# Fitting a helical minibinder to an archaeal DUF424 family protein

The chemical problem at this site is how to cover exposed hydrophobic side chains without stranding the polar groups among them. The target, a DUF424 family protein from Archaea, presents strands bearing isoleucine, methionine and aromatic residues alongside serine, asparagine and carboxylates. Burying the first group is generally favorable, while the second needs partners to replace any water it loses.

Target sequence: MFIRLASGVKNRSTNLCTSSDLMIMTKIHTSGSETILAACDSELLGKTLEEGDICISVNSTFFGETEVTEDEFRGMLACATSANIVGEKAVNIAIELNCIHPDAVMRILGVPYAMFFNMG

Starting binder, 63 residues: MKKSKESIEDLIENAEEMNQQFDLYERFLKRKIKSPYRDYYLSKLRRARRRFIRFFEDLLEQQ

In silico complex, binder last:
């Protein structure tokens, strides 16, 4: 199914653009039983957020391998040992799921950043 | 891109990025001196940092 969508959907991928304003770029870093989820709002990928002595590069080597829907992202958060999350949409989802306390959200140029720790 | 193993350069870049993000987030948490959750988050952060650093060191040694 995915392959056929690629040939036909190229003409109508604009419907995904509505969803992609809210889509999340993710990368899972795994070794042994450790799973670290790096995620950012898709529009942030490739940007550098710098404010004062704070600088975060939202590069694809760390944050962006796979673009997922909001529902897929919710499932990934439920399974992750820890996560680094950047962006209004991604962070708000983590707060809604009680993965991150709002008091633990850092902001860089107004962009929220937080870490999530689900380990015993 | 797939299984050709991430290059040593990519692994080093990821480890450096993660270390920088841990440093930034720790400094942020330290500034929240009035938050009742500050020490809890700092403890979790430091544990996660030790695990993550070991994780990348193991990957680099496998090269």
């Amino acid at each position: 199914m995915f392959i056929r969508l690629a040939s036909g959907v190229k003409n109508r991928s604009t419907n995904l653009c509505t969803s992609s304003d809210l889509m999340i770029m993710t990368k899972i870093h795994t070794s042994g039983s450790e799973t670290i989820l790096a995620a950012c709002d898709s529009e942030l990928l490739g940007k550098t957020l710098e404010e004062g002595d704070i600088c975060i590069s939202v590069n694809s080597t760390f944050f962006g391998e796979t673009e997922v829907t909001e529902d897929e992202f919710r499932g990934m958060l439920a399974c992750a040992t820890s996560a680094n999350i950047v962006g209004e949409k991604a962070v708000n989802i983590a707060i809604e799921l009680n993965c991150i306390h709002p008091d633990a959200v850092m902001r860089i140029l107004g962009v929220p950043y937080a870490m999530f720790f689900n380990m015993g | 891109m797939k299984k050709s193993k991430e290059s040593i350069e990519d692994l080093i870049e990821n480890a450096e990025e993660m270390n920088q993000q841990f440093d930034l987030y720790e400094r942020f948490l330290k500034r929240k001196i009035k938050s009742p959750y500050r020490d809890y988050y700092l403890s979790k952060l430091r544990r996660a940092r030790r695990r993550f650093i070991r994780f990348f060191e193991d990957l680099l040694e496998q090269q």

Every structure and binding outcome here comes from computation rather than measurement. Each mutant is built on the best design so far and compared with it. Substituted residues belong to the binder, and the residues they contact belong to the target.

## Gln21→Asp/Phe56→His

Gln21, in helix 1, hydrogen-bonds to target Asn84 and Tyr113 and lies against Phe63. Phe56, in helix 2, has no steady contact. In this mutant, the binder's predicted hold on the target is weaker. Asp21 only grazes its neighbors and makes neither hydrogen bond, while His56 finds no partner. Aspartate is probably too short, and its charge costly to bury.

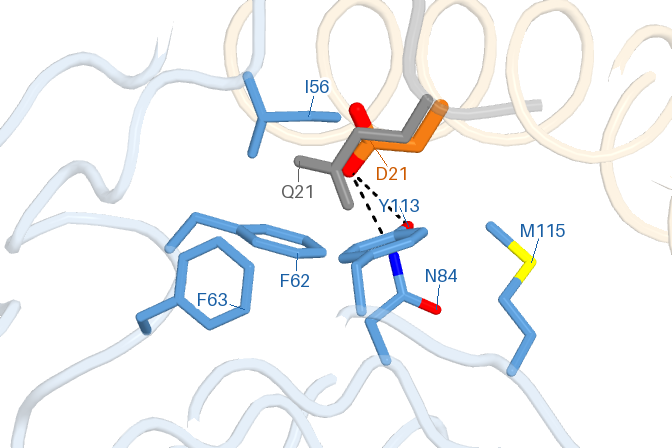
Gln21→Asp, with the old side chain gray, the new one orange, and target residues including Asn84 and Tyr113 blue. In every panel, a dashed line is a polar contact in that particular model; a bond that most other predictions lack is treated as absent in the text.

## Phe28→Ile/Phe52→Tyr

Phe28, in helix 1, covers target Ala104, Val105 and Met106, and Phe52, in helix 2, rests on Ile36. Once both substitutions are made, the modelled interaction is undermined. Ile28 meets Ile54, Met106 and Tyr113, while Tyr52 keeps Ile36 and adds Ser31. Uncovering the target loop at Ala104 and Val105 is a plausible cost.

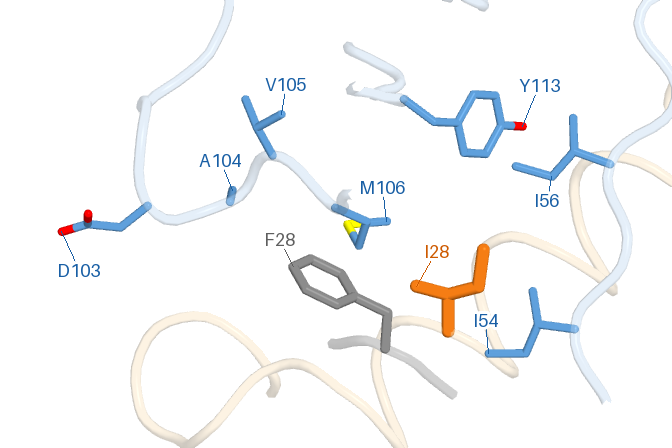
Phe28→Ile near target Ile54, Ala104, Val105, Met106 and Tyr113.

## Phe28→Arg/Tyr41→His/Arg51→Glu

Phe28 shares target Ala104 with Tyr41 of helix 2, which also hydrogen-bonds to the His101 backbone. Arg51 forms a salt bridge with Glu34. The computed verdict is strongly detrimental. No reliable bound arrangement emerges, so new contacts cannot be read. A charge on a nonpolar patch and an acid facing Glu34 are both likely liabilities.

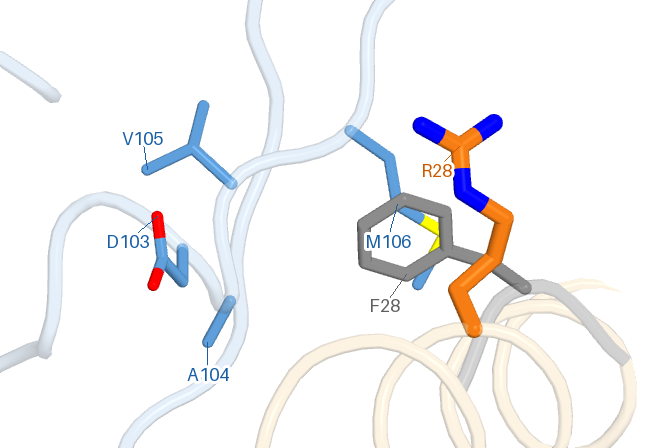
The site of Phe28→Arg, with target Asp103, Ala104, Val105 and Met106.

## Phe28→Met/Tyr37→Asn/Leu45→Lys

Phe28 sits on the target's Ala104 patch, Tyr37 in the binder's loop touches His101, and Leu45 in helix 2 meets Phe117. The mutant is predicted to bind far less strongly than the best design so far. It cannot be placed confidently on the target, perhaps because three packing contacts are disturbed together.

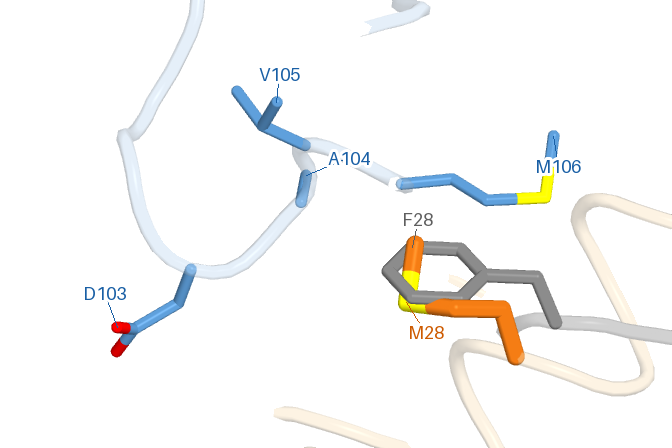
The site of Phe28→Met, with target Asp103 through Met106.

## Asn14→Gln/Leu24→Phe/Leu45→Arg

In helix 1, Asn14 touches target Thr61 and Phe62, and Leu24 lies against Ile54 and Ile56. Leu45 meets Phe117. Incorporating these substitutions is expected to reduce affinity sharply. Gln14 loses Phe62, Phe24 adds Cys55, and Arg45 still reaches Phe117. The charge beside that ring may be costly, although the three effects cannot be separated.

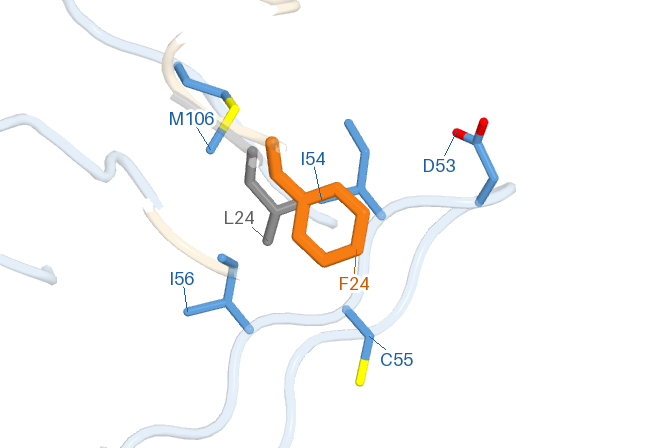
Leu24→Phe beside target Ile54, Cys55 and Ile56.

## Phe22→His/Phe52→Gln

Phe22, in helix 1, leans on target Met115, and Phe52 on Ile36. With both replaced, the binder's predicted hold is stronger, and the pair is carried forward. His22 keeps Met115, while Gln52 only brushes Ile36. The contacts do not explain the gain, though polar side chains may be easier to accommodate near the target's own polar groups.

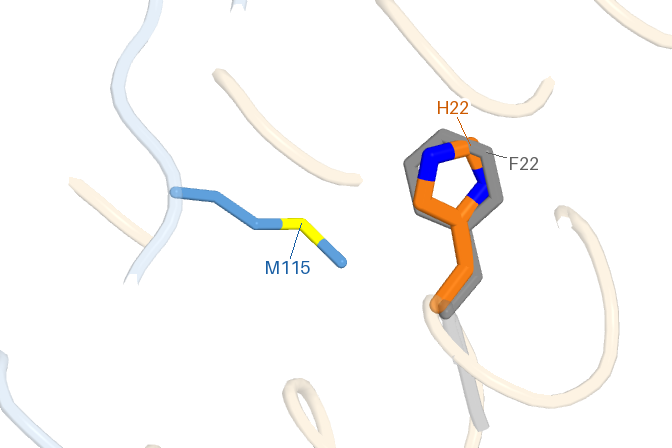
Phe22→His next to target Met115.

## Leu45→Phe/Arg47→Lys/Arg51→Leu

Along helix 2, Leu45 touches target Phe117, Arg47 touches Met119, and Arg51 pairs with Glu34. Once these substitutions are made, the modelled interaction is badly undermined. The binder shifts, putting Phe45 on Met115, Lys47 on Phe117, and Leu51 among Glu34, Ile36, Thr81 and Phe117. The new packing apparently cannot repay the displacement and the lost salt bridge.

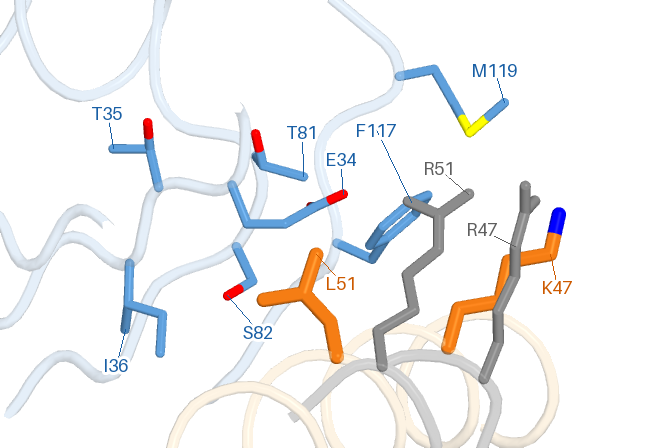
Arg51→Leu and Arg47→Lys near target Glu34, Ile36, Thr81, Phe117 and Met119.

## Glu17→Asp/Phe55→Leu

Glu17, in helix 1, currently lies against target Phe62, and Phe55, in helix 2, against Ser31. The computed effect is inconsequential, so the pair is not kept. Asp17 hydrogen-bonds to Asn59, and Leu55 nestles among His29, Thr30, Ser31, Glu34, Thr35 and Ile36. Binder Tyr37 and Tyr41 lose contacts with the target's His101 loop, which may offset those gains.

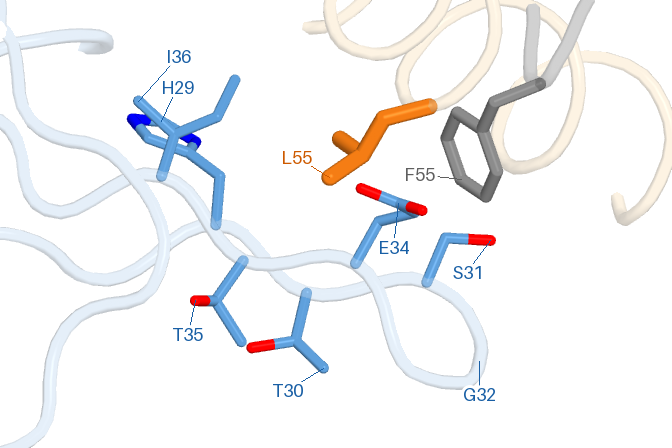
Phe55→Leu with the target segment from His29 to Ile36.

## Leu24→Gln/Lys44→Gln

Leu24 covers target Ile54 and Ile56, while Lys44, in helix 2, lies along Phe117 and Met119. This mutant is predicted to bind much less strongly. Gln44 keeps both partners, whereas Gln24 trades Ile56 for a hydrogen bond to the Cys55 backbone. An amide is probably a poor replacement for leucine against two isoleucines.

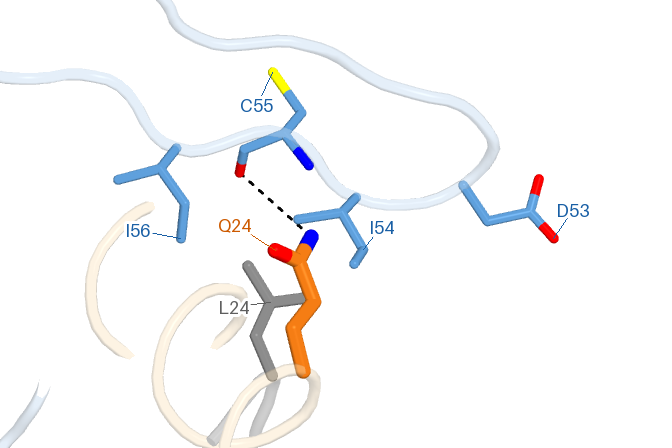
Leu24→Gln beside target Asp53, Ile54, Cys55 and Ile56.

## Ser35→Asn/Lys44→Trp

Ser35, in the binder's loop, grazes target Asp103, and Lys44 contacts Phe117 and Met119. Incorporating the pair is expected to reduce affinity. Asn35 has no steady partner, and Trp44 touches the same residues as lysine. The contacts offer little explanation, although both replacements tried at position 44 remove a positive charge.

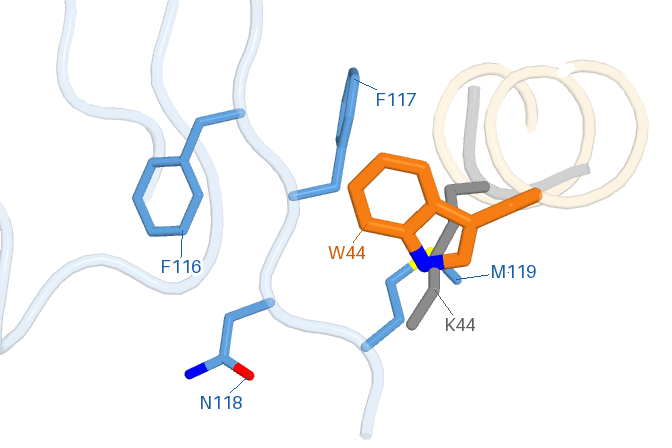
Lys44→Trp near target Phe117 and Met119.

## Asp10→Glu/Ile33→Phe/Phe55→Leu

Asp10 in helix 1 and Ile33 in the loop make no steady contact, while Phe55 touches target Ser31. The computed verdict is beneficial, and all three substitutions are kept. Glu10 reaches Thr61, Phe33 covers His101, Asp103 and Ala104, and Leu55 fits against His29, Thr30 and Glu34 through Ile36. Leu55 gives no net gain alongside Asp17, so its companions seem to matter, perhaps because Phe33 supports the opposite end of the interface.

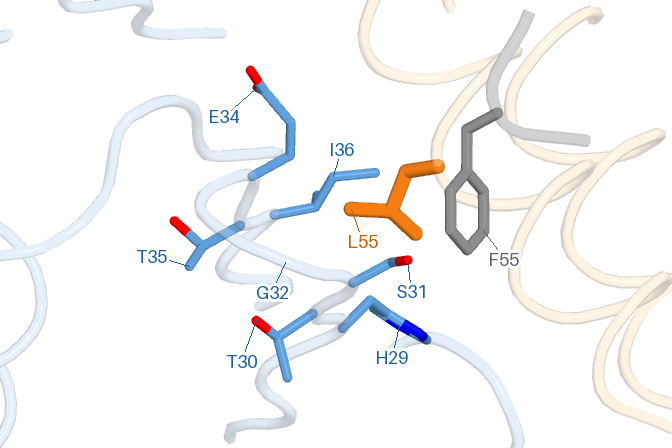
Phe55→Leu among target His29, Thr30, Glu34, Thr35 and Ile36.

## Glu13→Arg/Gln21→Arg

Glu13, in helix 1, has no steady partner, and Gln21 hydrogen-bonds to target Asn84 and Tyr113. Once both become arginine, the modelled interaction is about the same, and neither is kept. Arg13 skims Asn59. Arg21 retains the Asn84 bond and lies against Ile56, Phe62, Phe63 and Tyr113. Unlike aspartate, it offers both reach and hydrogen-bond donors, which may explain the tolerance.

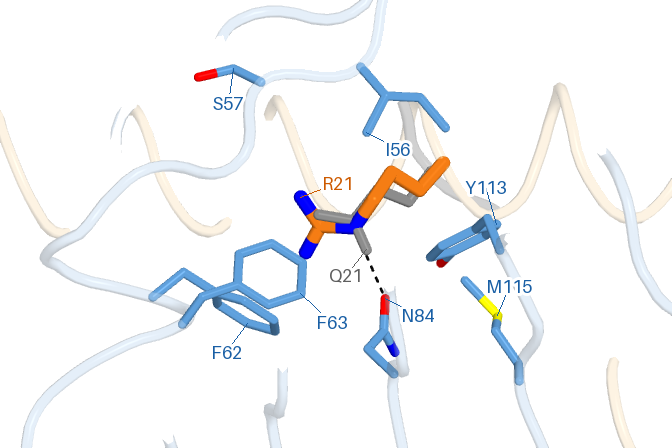
Gln21→Arg among target Ile56, Phe62, Phe63, Asn84 and Tyr113.

## His22→Trp/Arg51→Lys

His22 rests on target Met115, while Arg51 pairs with Glu34 and touches Met119. In this mutant, the predicted hold is weaker. Trp22 keeps Met115, and Lys51 touches Glu34 without a salt bridge. Binder Arg27 also loses its bridge to target Asp53. Poorer charge pairing, extra bulk at position 22, or both could be responsible.

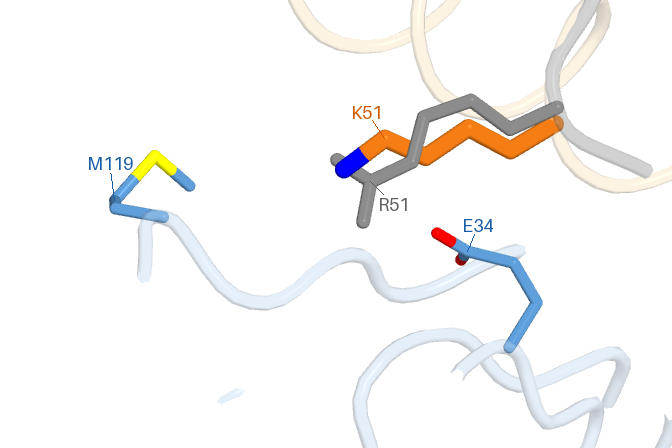
Arg51→Lys with target Glu34 and Met119.

## Tyr41→Phe/Leu55→Phe

Tyr41 touches target Ala104, and Leu55 sits against the strands around His29 and Ile36. Once both become phenylalanine, the modelled interaction is severely undermined. Phe41 leaves Ala104 and hardly reaches His101, while Phe55 exchanges Thr35 for Ser31. These modest changes do not fully explain the loss, though a flat ring may fit those strands less well than leucine.

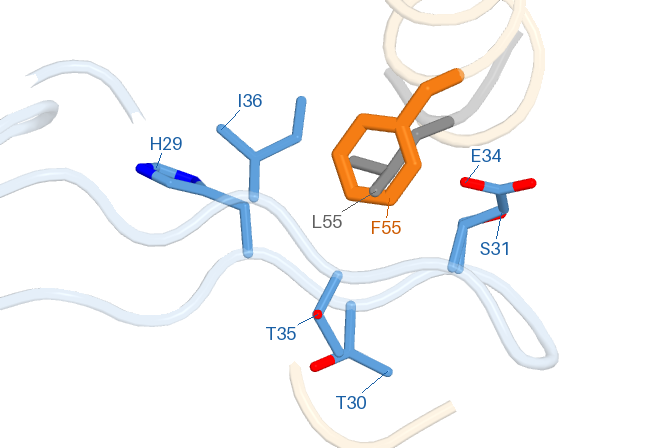
Leu55→Phe against target His29, Ser31, Glu34, Thr35 and Ile36.

## His22→Phe/Lys34→Ser

His22 contacts target Met115, and Lys34, in the binder's loop, has no steady contact. The computed verdict is strongly detrimental. Phe22 still meets Met115 and Ser34 remains unengaged, so the contacts give no clear cause. The result fits a preference for histidine at position 22, but an effect of Ser34 on the loop cannot be excluded.

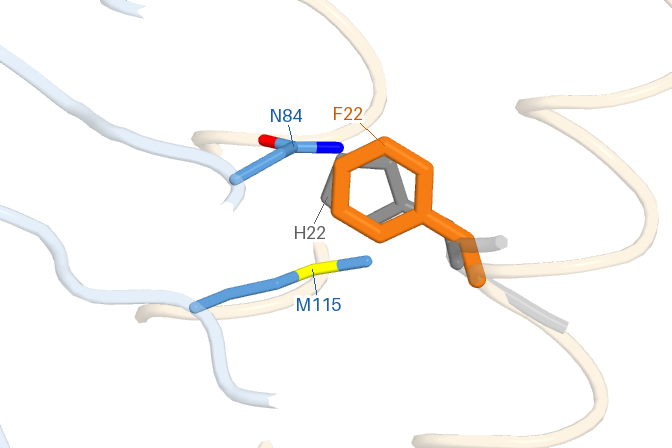
His22→Phe near target Asn84 and Met115.

## Phe28→Thr/Gln52→Glu

Phe28 covers target Ala104 through Met106, and Gln52 now touches Ile36 and hydrogen-bonds to Ser82. The mutant is predicted to bind far less strongly, with no dependable bound structure. Threonine probably covers too little of the patch, while glutamate replaces a hydrogen-bond donor with a charge that would be costly to bury.

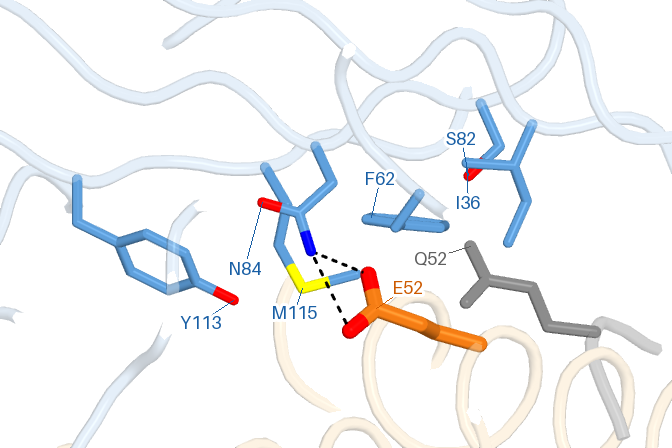
The site of Gln52→Glu, with target Ile36, Ser82 and Asn84.

## Ser4→Asn/Ala48→Gly

Ser4, near the binder's N-terminus, has no steady contact, and Ala48, in helix 2, touches target Phe117 and Met119. Incorporating the pair is expected to boost affinity, and both are kept. Asn4 stays unengaged and Gly48 only brushes Phe117, but binder His22 now reaches that ring, Leu24 gains Met106, and Tyr41 gains His101. Glycine usually destabilizes helices, yet removing a methyl group may let the surfaces settle together.

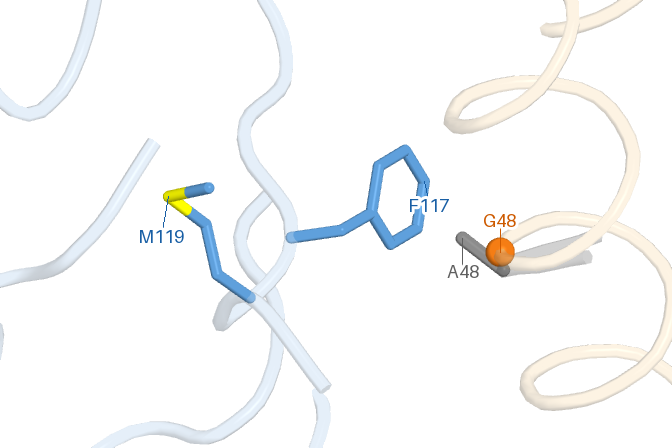
Ala48→Gly beside target Phe117 and Met119.

## Phe28→Met/Leu55→Asn

Phe28 covers the target's Ala104 patch, and Leu55 spans the strands around His29 and Ile36. In this mutant, the predicted hold is far weaker. Met28 leaves Ala104 and Val105 to lie among Ile54, Met106, Ile108 and Tyr113. Asn55 keeps only Glu34, with a hydrogen bond that probably cannot replace the lost packing.

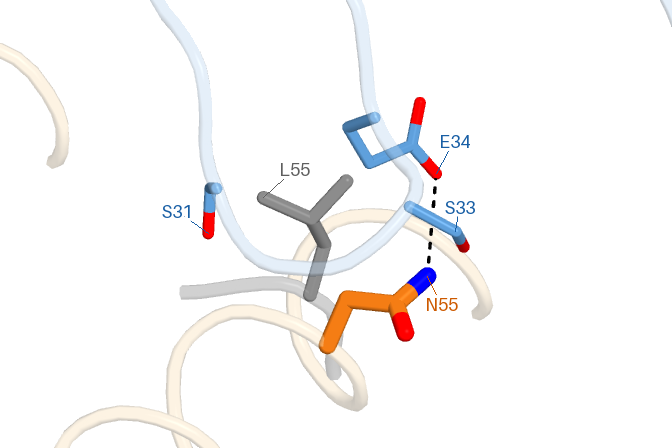
Leu55→Asn near target Ser31, Ser33 and Glu34, with the old binder laid onto the new pose.

## Glu17→Ser/Leu55→His

Glu17 hydrogen-bonds to target Asn59, and Leu55 contacts His29 through Ser31 and Glu34 through Ile36. Once both are replaced, the modelled interaction is undermined. Ser17 scarcely reaches Asn59, and His55 loses Glu34 and Thr35. Serine is likely too short, and a polar ring may suit these strands less well than leucine.

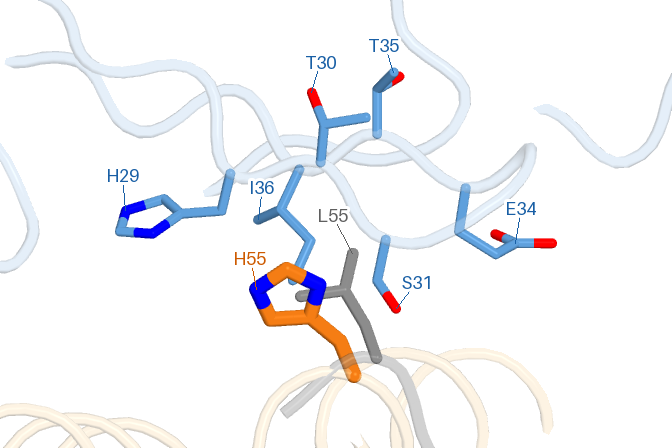
Leu55→His among target His29, Thr30, Ser31, Glu34, Thr35 and Ile36.

## The resulting design

The best design overall carries Ser4→Asn/Asp10→Glu/Phe22→His/Ile33→Phe/Ala48→Gly/Phe52→Gln/Phe55→Leu. It is predicted to bind far better than the start, with a confidently modelled interface.

Final sequence: MKKNKESIEELIENAEEMNQQHDLYERFLKRKFKSPYRDYYLSKLRRGRRRQIRLFEDLLEQQ

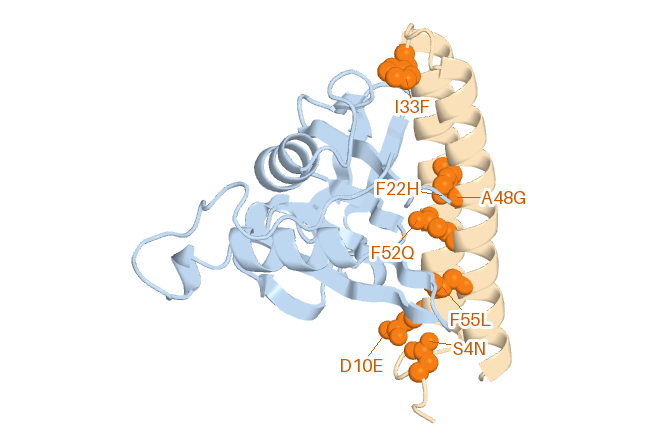
The final complex, with the target pale blue, the binder pale orange, and side chains that differ from the start as orange spheres.

## What this target wants from a binder

Every mutant combines substitutions, so preferences at single positions are inferences. The predictions favor hydrophobic anchors of particular shapes: Phe28 on target Ala104 through Met106, Leu24 on Ile54 and Ile56, Leu45 on Phe117, and Leu55 against the strands around His29 and Ile36. Binder Phe33 and Tyr41 add aromatic cover over the target's His101 loop.

Between those anchors, the predictions favor polar side chains. Position 21 suits a long hydrogen-bond donor reaching target Asn84, position 22 a histidine beside Met115, and position 52 a glutamine bonding to Ser82 and Asn84. At the rim, binder Arg51 and Arg27 pair with target Glu34 and Asp53, Lys44 lies along Met119, and Gly48 appears to leave room for Phe117.

The designs predicted to fare worse suggest what to avoid: removing the ring at 28, putting polar or charged groups in place of the leucine anchors, introducing acids at 21, 51 or 52, and giving up the arginine salt bridge at 51.